How does a small helical protein grip a surface of alanines and a glycine, set among aromatic rings and a few polar side chains? Such a site offers few hydrogen bonds, so the chemical problem is largely one of matching nonpolar shapes. It lies on the helices of an SGNH/GDSL hydrolase family protein from Paenibacillus contaminans, and the binder is a 63-residue minibinder. Every structure and binding effect here is predicted by computation, and none is measured.

Target sequence: MEPLNRQSETVTNRAATLFLLGDSISLQYSPYLRKMLGGKYRLVQKENPDEAMRNLDNPTGGNGGDSRMVLDYLLQREAAGVMNEDALILNCGLHDIKRKSDTRNLQVSPVDYESNLKQILALIARCNIPFLWIRTTPVEDERHNRLSSEFHRYNQDVEIYNGIADRLMLEAGVPILDLNGFTRSLGDGVYCDHVHYTEAARAQQAAYIAGFLASYMK

Starting binder: NKQKKLLIKQFKKLVDKFLKAIEEDDDEVDELIELLIELGSALYNYDEDKMEILSELMEKFFE

Modelled complex:
């Protein structure tokens, strides 16, 4: 079965293209978001989303991964001359904050996260593409670390990394969509495993993003 | 505030209807999408007048 998100949306009048680059969280809400955007906007994602959906903890295919992987990917797109979408919508952070169970070392340090985001911002500025940032969604420490023994996450790290991103995006004049605050407002029972959300929560996240886009893009 | 909390509760109910409508391939999906986008926009903009209007609309929708 071929992916429906790109081939079923052949449009003779070119709709505005929105490039959504994020991790497994975005891969899970994007089918609902694409349906909600309809013909108004064409949602474009990194190639091979089916591969990424098979292993949500391993950032392959359409999964953007950590901030270093996002930076490297965007540099490749810039070098290939394909940064031509009408807007870029980006998040990274959940893979950055993974801590090894034995050493508790972060996959990407706060200093490196900041450096990677600064380079991403510089790249996007060179490409002259409108840019929207999505804050990283919360983690429930006890749930996460009971259900995932191979690596741990802590919500305190989410807050620290969102703080780094918030400062950089505010300084650059980049709009911030508070998916973290919205997701927290949904209350209990929104997770279906250590970090991923239920179908209902995914649809709720997609609707919040669609509402933001409808307001912002007018 | 209380109005925002009410809208979030109604938002959750609307999403549940949307998910069921998708599963059943129901024609109602397009109307539900329009309402969801309006609610999302109102929540983002903190537009109190729009929130009040949507809150009243959603109460009648779910009666």
């Amino acid at each position: 079965m071929e992916p429906l998100n790109r081939q079923s949306e052949t449009v003779t009048n070119r709709a505005a293209t929105l490039f959504l680059l994020g991790d497994s969280i975005s891969l899970q809400y994007s089918p609902y978001l694409r349906k909600m955007l309809g013909g108004k906007y064409r949602l474009v994602q990194k190639e091979n989303p089916d591969e990424a959906m098979r292993n949500l903890d391993n950032p392959t295919g359409g999964n953007g991964g950590d901030s270093r992987m996002v930076l490297d990917y965007l540099l490749q797109r810039e070098a290939a001359g394909v940064m031509n979408e009408d807007a870029l919508i980006l998040n990274c952070g959940l893979h950055d904050i993974k801590r090894k169970s034995d050493t508790r070392n972060l996959q990407v340090s706060p200093v490196d996260y900041e450096s990677n985001l600064k380079q991403i911002l510089a790249l996007i500025a060179r490409c002259n593409i409108p840019f929207l940032w999505i804050r990283t969604t919360p983690v429930e420490d006890e749930r996460h670390n009971r259900l995932s023994s191979e690596f741990h996450r802590y919500n305190q790290d989410v807050e620290i990394y969102n703080g780094i991103a918030d400062r950089l995006m505010l300084e650059a004049g980049v709009p911030i969509l508070d998916l973290n605050g919205f997701t927290r407002s949904l209350g209990d029972g929104v997770y279906c495993d250590h970090v991923h959300y239920t179908e209902a929560a995914r649809a709720q996240q997609a609707a919040y993003i669609a509402g933001f886009l409808a307001s912002y893009m007018k | 505030n209380k109005q925002k909390k009410l809208l979030i509760k109604q938002f959750k109910k609307l999403v549940d209807k949307f998910l069921k409508a998708i599963e059943e391939d129901d024609d109602e999906v397009d109307e539900l999408i329009e309402l969801l986008i309006e609610l999302g926009s109102a929540l983002y903009n903190y537009d109190e007048d729009k929130m009040e209007i949507l809150s009243e609309l959603m109460e009648k929708f779910f009666e």

All swaps are in the binder. Each variant is built on the best design so far, the incumbent, and compared with it.

Problem. Phe11, in the binder's first helix, rests against target Phe182, Gln204 and Ala207. What does Phe11Thr do?

Solution. Predicted binding is essentially unchanged, and the incumbent stays. Thr11 keeps only Gln204, while binder Lys12 and Leu19 shift their contacts. The ring appears dispensable here, despite all it touches.

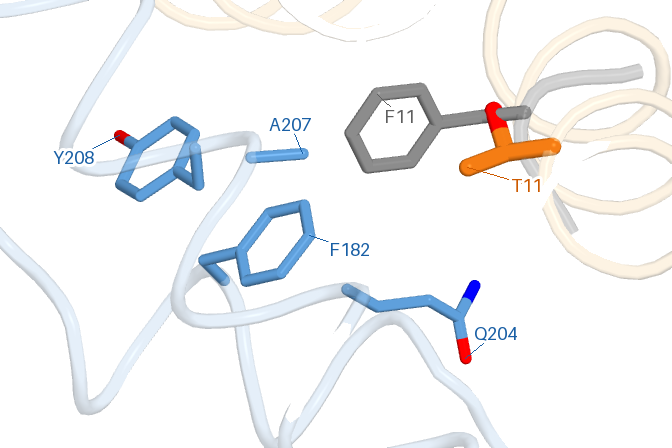
Phe11Thr beside target Phe182, Gln204 and Ala207, with the old side chain gray, the new one orange and target residues blue. Here and below, any dashes link polar atoms that lie close in one sampled model; a bond that most other predictions lack is treated as absent in the text.

Problem. One turn along, Val15 sits against target Ala200, Ala203 and Gln204. How does Val15Phe fare?

Solution. Predicted affinity is far lower, and no reliable bound arrangement emerges. Alanines let a partner helix come close, so there is probably no room for a ring.

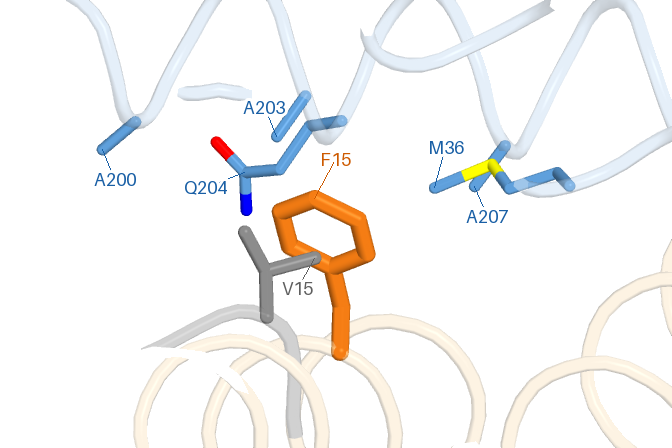
Val15Phe with target Ala200, Ala203, Gln204 and Ala207.

Problem. Lys12 lies against target Leu186 and hydrogen-bonds to its backbone. What follows from Lys12Ile?

Solution. Predicted binding is stronger, and this variant becomes the incumbent. Ile12 gives up the hydrogen bond but still touches Leu186. A nonpolar partner may suit that leucine better, while an exposed hydrogen bond gains little in competition with water.

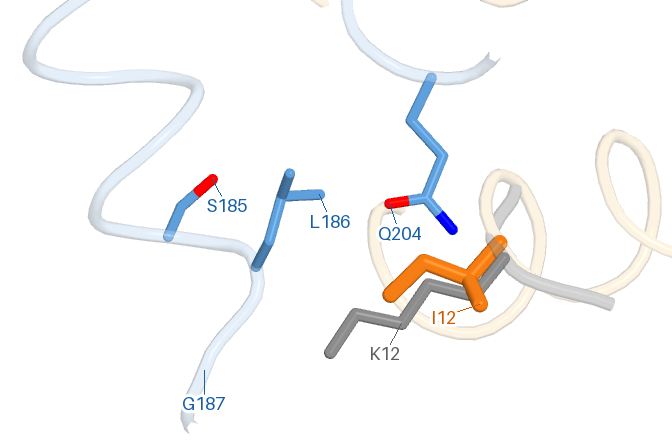
Lys12Ile with target Ser185, Leu186 and Gln204.

Problem. Ile8 touches target Ser185, Phe11 meets target Phe182, Gln204 and Ala207, and Phe18 meets target Met36. What if Ile8Val, Phe11Tyr and Phe18Leu come together?

Solution. Predicted binding is greatly reduced, with no trustworthy placement of the binder. Burying a new hydroxyl or shrinking two side chains could be costly, but no single swap can be blamed.

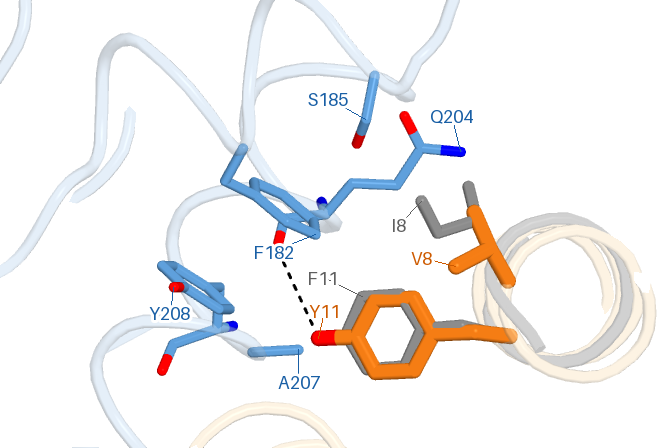
Phe11Tyr and Ile8Val with target Phe182, Ser185, Gln204 and Ala207.

Problem. Leu19 spans target Tyr32, Ala200 and Ala203. What about Leu19Val?

Solution. The variant has much weaker predicted binding, and its position on the target is uncertain. Valine is shorter and may fail to bridge the tyrosine and the alanines.

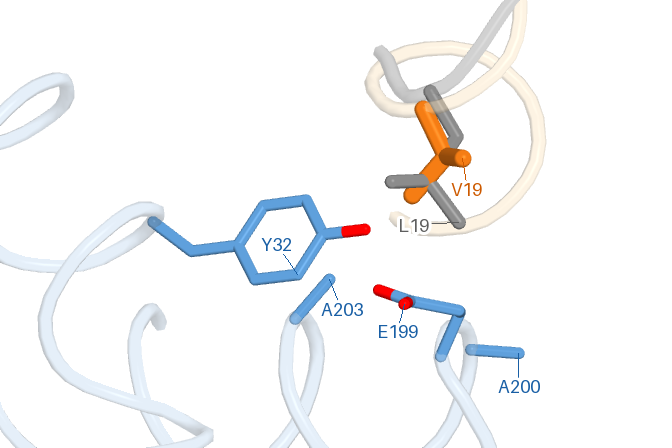
Leu19Val with target Tyr32, Ala200 and Ala203.

Problem. Glu23 has no lasting contact with the target. Does Glu23Asp matter?

Solution. Predicted affinity is about the same, so the swap is dropped. Asp23 keeps the charge and also stays clear of the target. A hydrogen bond appears between binder Ser41 and target Ser215, without evident benefit.

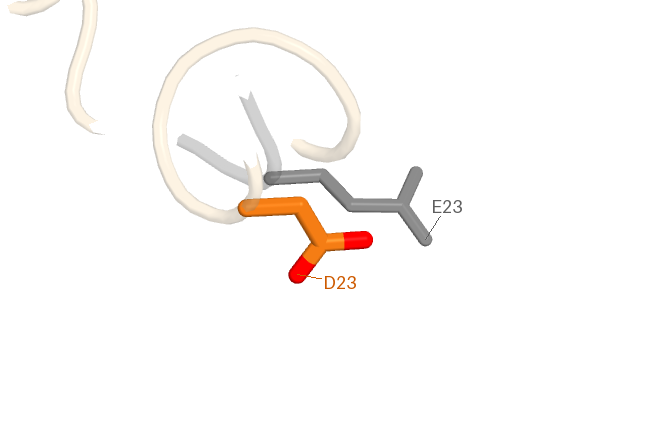
Glu23Asp, with no target residue near enough to draw.

Problem. In the binder's second helix, Ile37 leans on target Ala210. How does Ile37Ser compare?

Solution. Predicted affinity is much lower. Ser37 only grazes target Ala210, Gly211 and Ala214, and binder Ser41 loses its packing against Gly211, although the first helix gains contacts. These tiny target residues probably need the binder to supply nonpolar bulk.

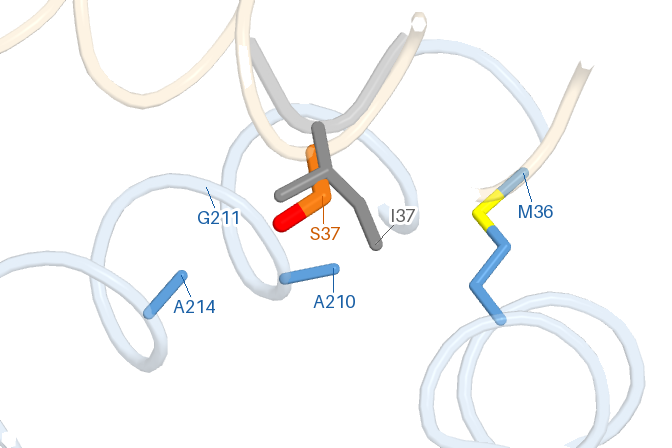
Ile37Ser with target Ala210, Gly211 and Ala214.

Problem. Return to Leu19, still against target Tyr32, Ala200 and Ala203. What does Leu19Phe bring?

Solution. Predicted binding is weaker. Phe19 keeps all three partners and adds target Glu199, so more contact need not mean a better fit. Taken with valine, this suggests that leucine's size and shape suit the space.

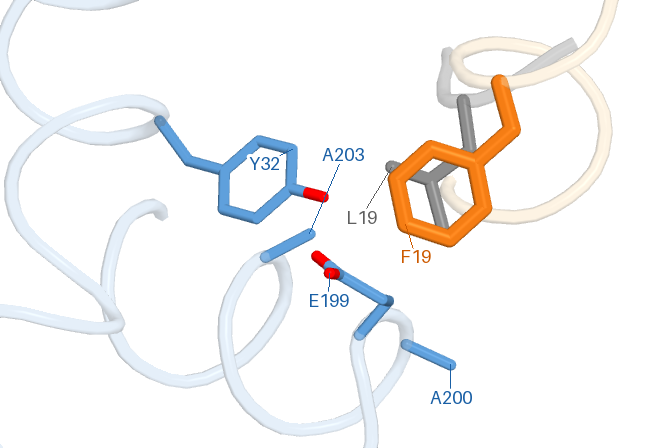
Leu19Phe with target Tyr32, Glu199, Ala200 and Ala203.

Problem. Binder Leu36 covers target Ala207. What happens with its isomer, in Leu36Ile?

Solution. Predicted binding is improved, giving a new incumbent. Ile36 still covers Ala207. Binder Phe11 trades target Gln204 for Tyr208, Ile12 picks up Gln204, and Ser41 eases away from target Gly211. The different branching may seat the helices better, but similar shifts accompanied Ile37Ser, so they alone cannot explain the gain.

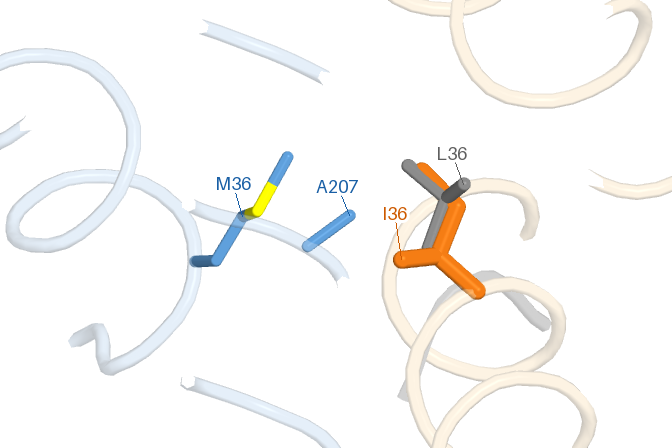
Binder Leu36Ile with target Met36 and Ala207.

Problem. Leu7 makes no persistent target contact, Ile8 brushes target Ser185, and Ile37 now lightly touches target Met36, Ala210, Gly211 and Ala214. What comes of Leu7Ala, Ile8Arg and Ile37Val together?

Solution. Predicted affinity is higher, and all three swaps join the incumbent. Ala7 and Arg8 have no regular partners, while Val37 keeps the same light contacts. Binder Phe18 gains target Tyr32, Ile22 gains target Lys35, and Ile12 leaves target Leu186. Shedding exposed nonpolar surface may help, but the credit cannot be divided.

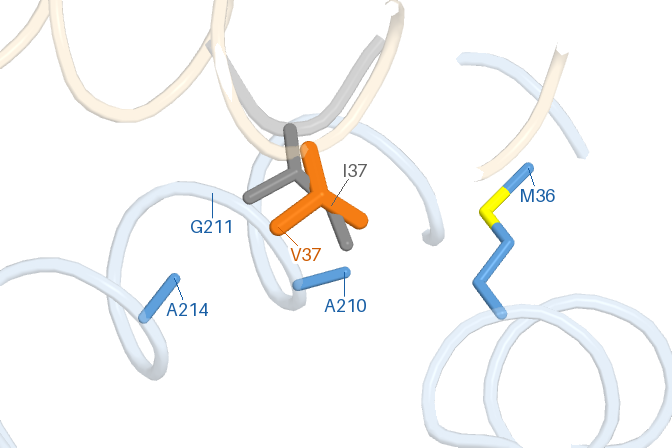
Ile37Val with target Met36, Ala210, Gly211 and Ala214.

Problem. Asp49, in the binder's third helix, has no settled partner on the target. What is the effect of Asp49Ala?

Solution. Predicted binding is effectively unchanged, and Asp49 stays. Ala49 finds no partner either, so this charge seems unimportant to the interface.

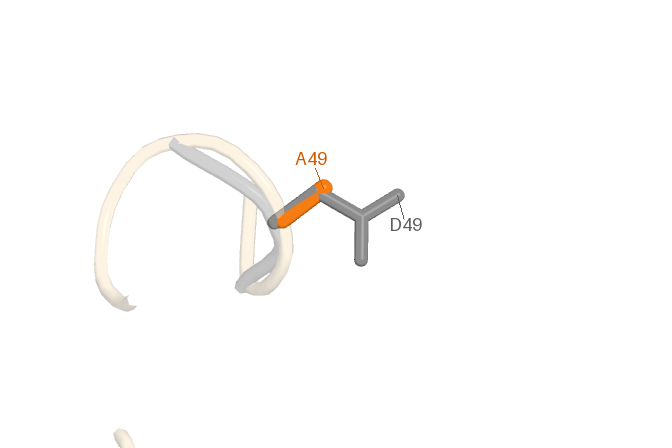
Asp49Ala, with no target residue within drawing range.

Problem. Asn1 is free of the target, Leu19 meets target Tyr32, Ala200 and Ala203, and Ile22 meets target Tyr32 and Lys35. How do Asn1Ser, Leu19Val and Ile22His combine?

Solution. Predicted binding is reduced. Ser1 remains free, Val19 merely skims Tyr32 and Ala203, and His22 keeps only Tyr32. Binder Asp16 gains a hydrogen bond to target Gln204. Leu19Val is a plausible cause, though it cost more alone in an earlier incumbent.

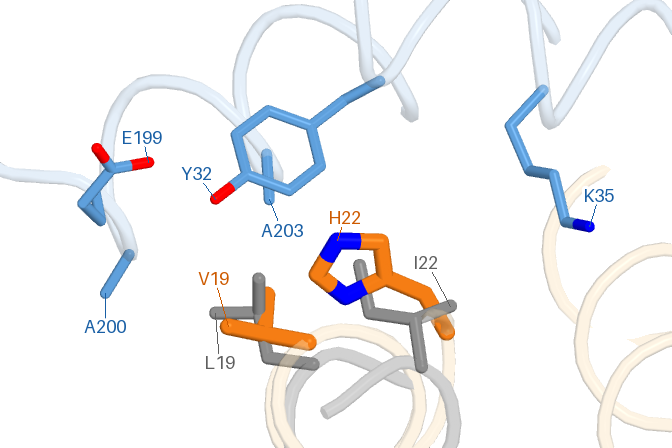
Leu19Val and Ile22His with target Tyr32, Lys35, Ala200 and Ala203.

Problem. Ser41 makes glancing contact with target Gly211, Ala214, Ser215 and Lys218. What does Ser41Gly change?

Solution. Predicted binding is far weaker. Gly41 just reaches Gly211 and Ser215. Losing such faint contacts hardly explains the drop, but glycine tends to destabilize helices and may loosen this one.

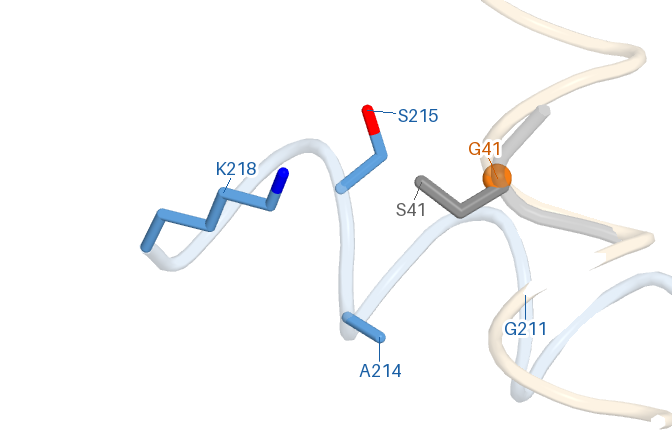
Ser41Gly with target Gly211, Ala214, Ser215 and Lys218.

Problem. Val15 now meets target Ala203 and Gln204, Ile22 meets target Tyr32 and Lys35, and Val37 skims target Met36, Ala210, Gly211 and Ala214. Where do Val15Met, Ile22Thr and Val37Ala lead?

Solution. They lead to much lower predicted affinity and no dependable model of the complex. Crowding at position 15 and lost bulk at 37 would both fit earlier variants, but neither is isolated here.

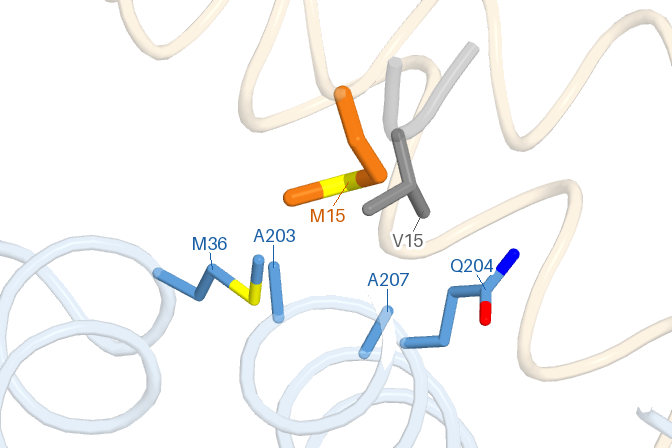
Val15Met with target Ala203, Gln204 and Ala207.

Problem. Take Val15 alone, against target Ala203 and Gln204. What does one more carbon do, in Val15Ile?

Solution. Predicted binding is sharply reduced. Ile15 adds target Ala207, and binder Arg8 and Ile36 reach target Ser185 and Met36 respectively, while Phe11 loses target Tyr208. As with phenylalanine, extra bulk probably disturbs a close fit between helices.

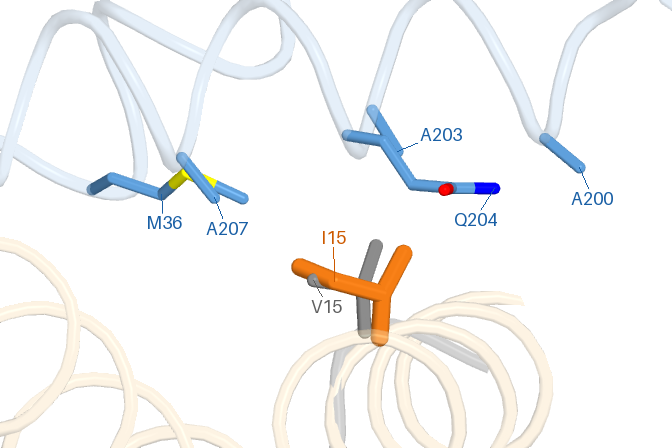
Val15Ile with target Ala203, Gln204 and Ala207.

Problem. Glu38 is on the second helix but holds no target contact. How does Glu38Gln do?

Solution. Predicted affinity hardly moves, and the incumbent stands. Gln38 is equally unengaged, suggesting that the target is indifferent to this charge.

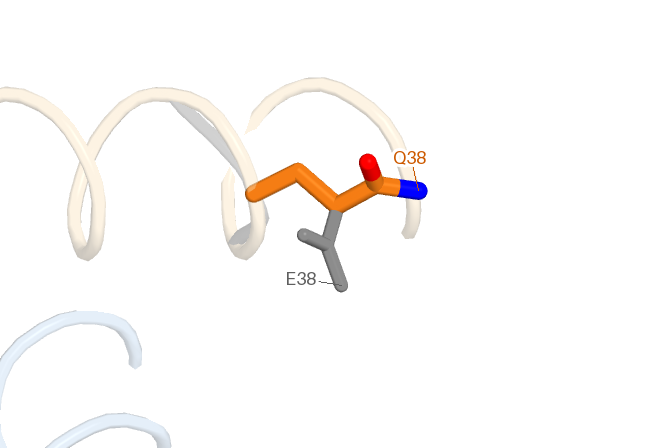
Glu38Gln, with no target residue close enough to show.

Problem. Phe11 touches target Phe182, Ala207 and Tyr208, Val15 touches target Ala203 and Gln204, and Ile22 touches target Tyr32 and Lys35. What results from Phe11Ile, Val15Ile and Ile22Tyr?

Solution. Predicted binding is much weaker. Ile11 only brushes Gln204, Ile15 adds target Ala200, and Tyr22 keeps both partners. The second helix gains contacts as Ile12 loses Gln204. Val15Ile alone caused a large loss, so it may be enough to explain this one.

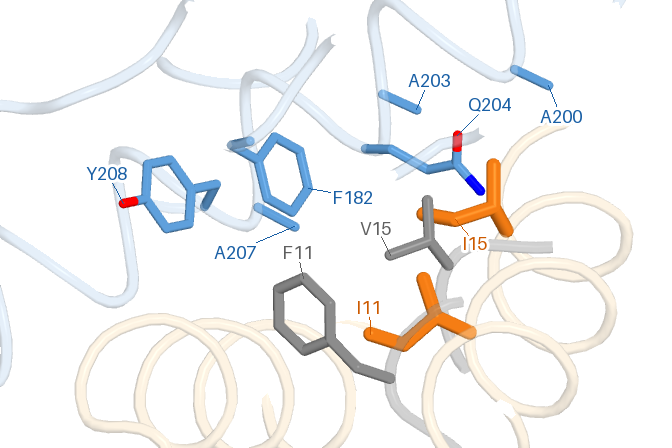
Val15Ile and Phe11Ile with target Phe182, Ala203, Gln204 and Ala207.

The best design carries Leu7Ala, Ile8Arg, Lys12Ile, Leu36Ile and Ile37Val. Its interface is modelled with confidence, and its predicted affinity is far higher than that of the starting binder.

Final binder: NKQKKLARKQFIKLVDKFLKAIEEDDDEVDELIELIVELGSALYNYDEDKMEILSELMEKFFE

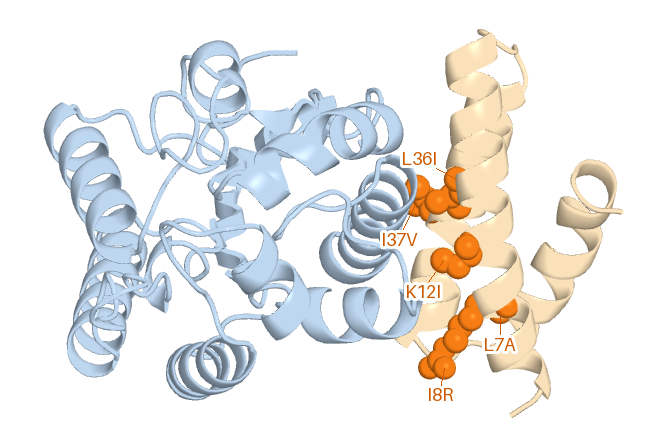
The final complex, with the target pale blue, the binder pale orange and side chains that differ from the start as orange spheres.

What does this target want? The predictions favor closely sized nonpolar side chains along two binder helices. The first needs valine at 15, against target Ala203 and Gln204, and leucine at 19, across target Tyr32, Ala200 and Ala203. Isoleucine is preferred to lysine at 12. Phe18 and Ile22 cover target Tyr32 and Lys35, though neither was varied alone, and the ring at 11 could give way to threonine in the starting design.

On the second helix, the predictions favor isoleucine at 36 over target Ala207, valine or isoleucine at 37, and serine over glycine at 41. Binder Ile33 against target Lys35 and Met36, Tyr44 against target Phe212, and Asn45 hydrogen-bonded to target Ser215 extend the interface but remain untested, as does a possible repulsion between binder Lys50 and target Lys218.

The predictions argue against enlarging position 15, resizing 19, or placing a small polar residue at 37. Changing the acidic residues at 23, 38 and 49 offers little.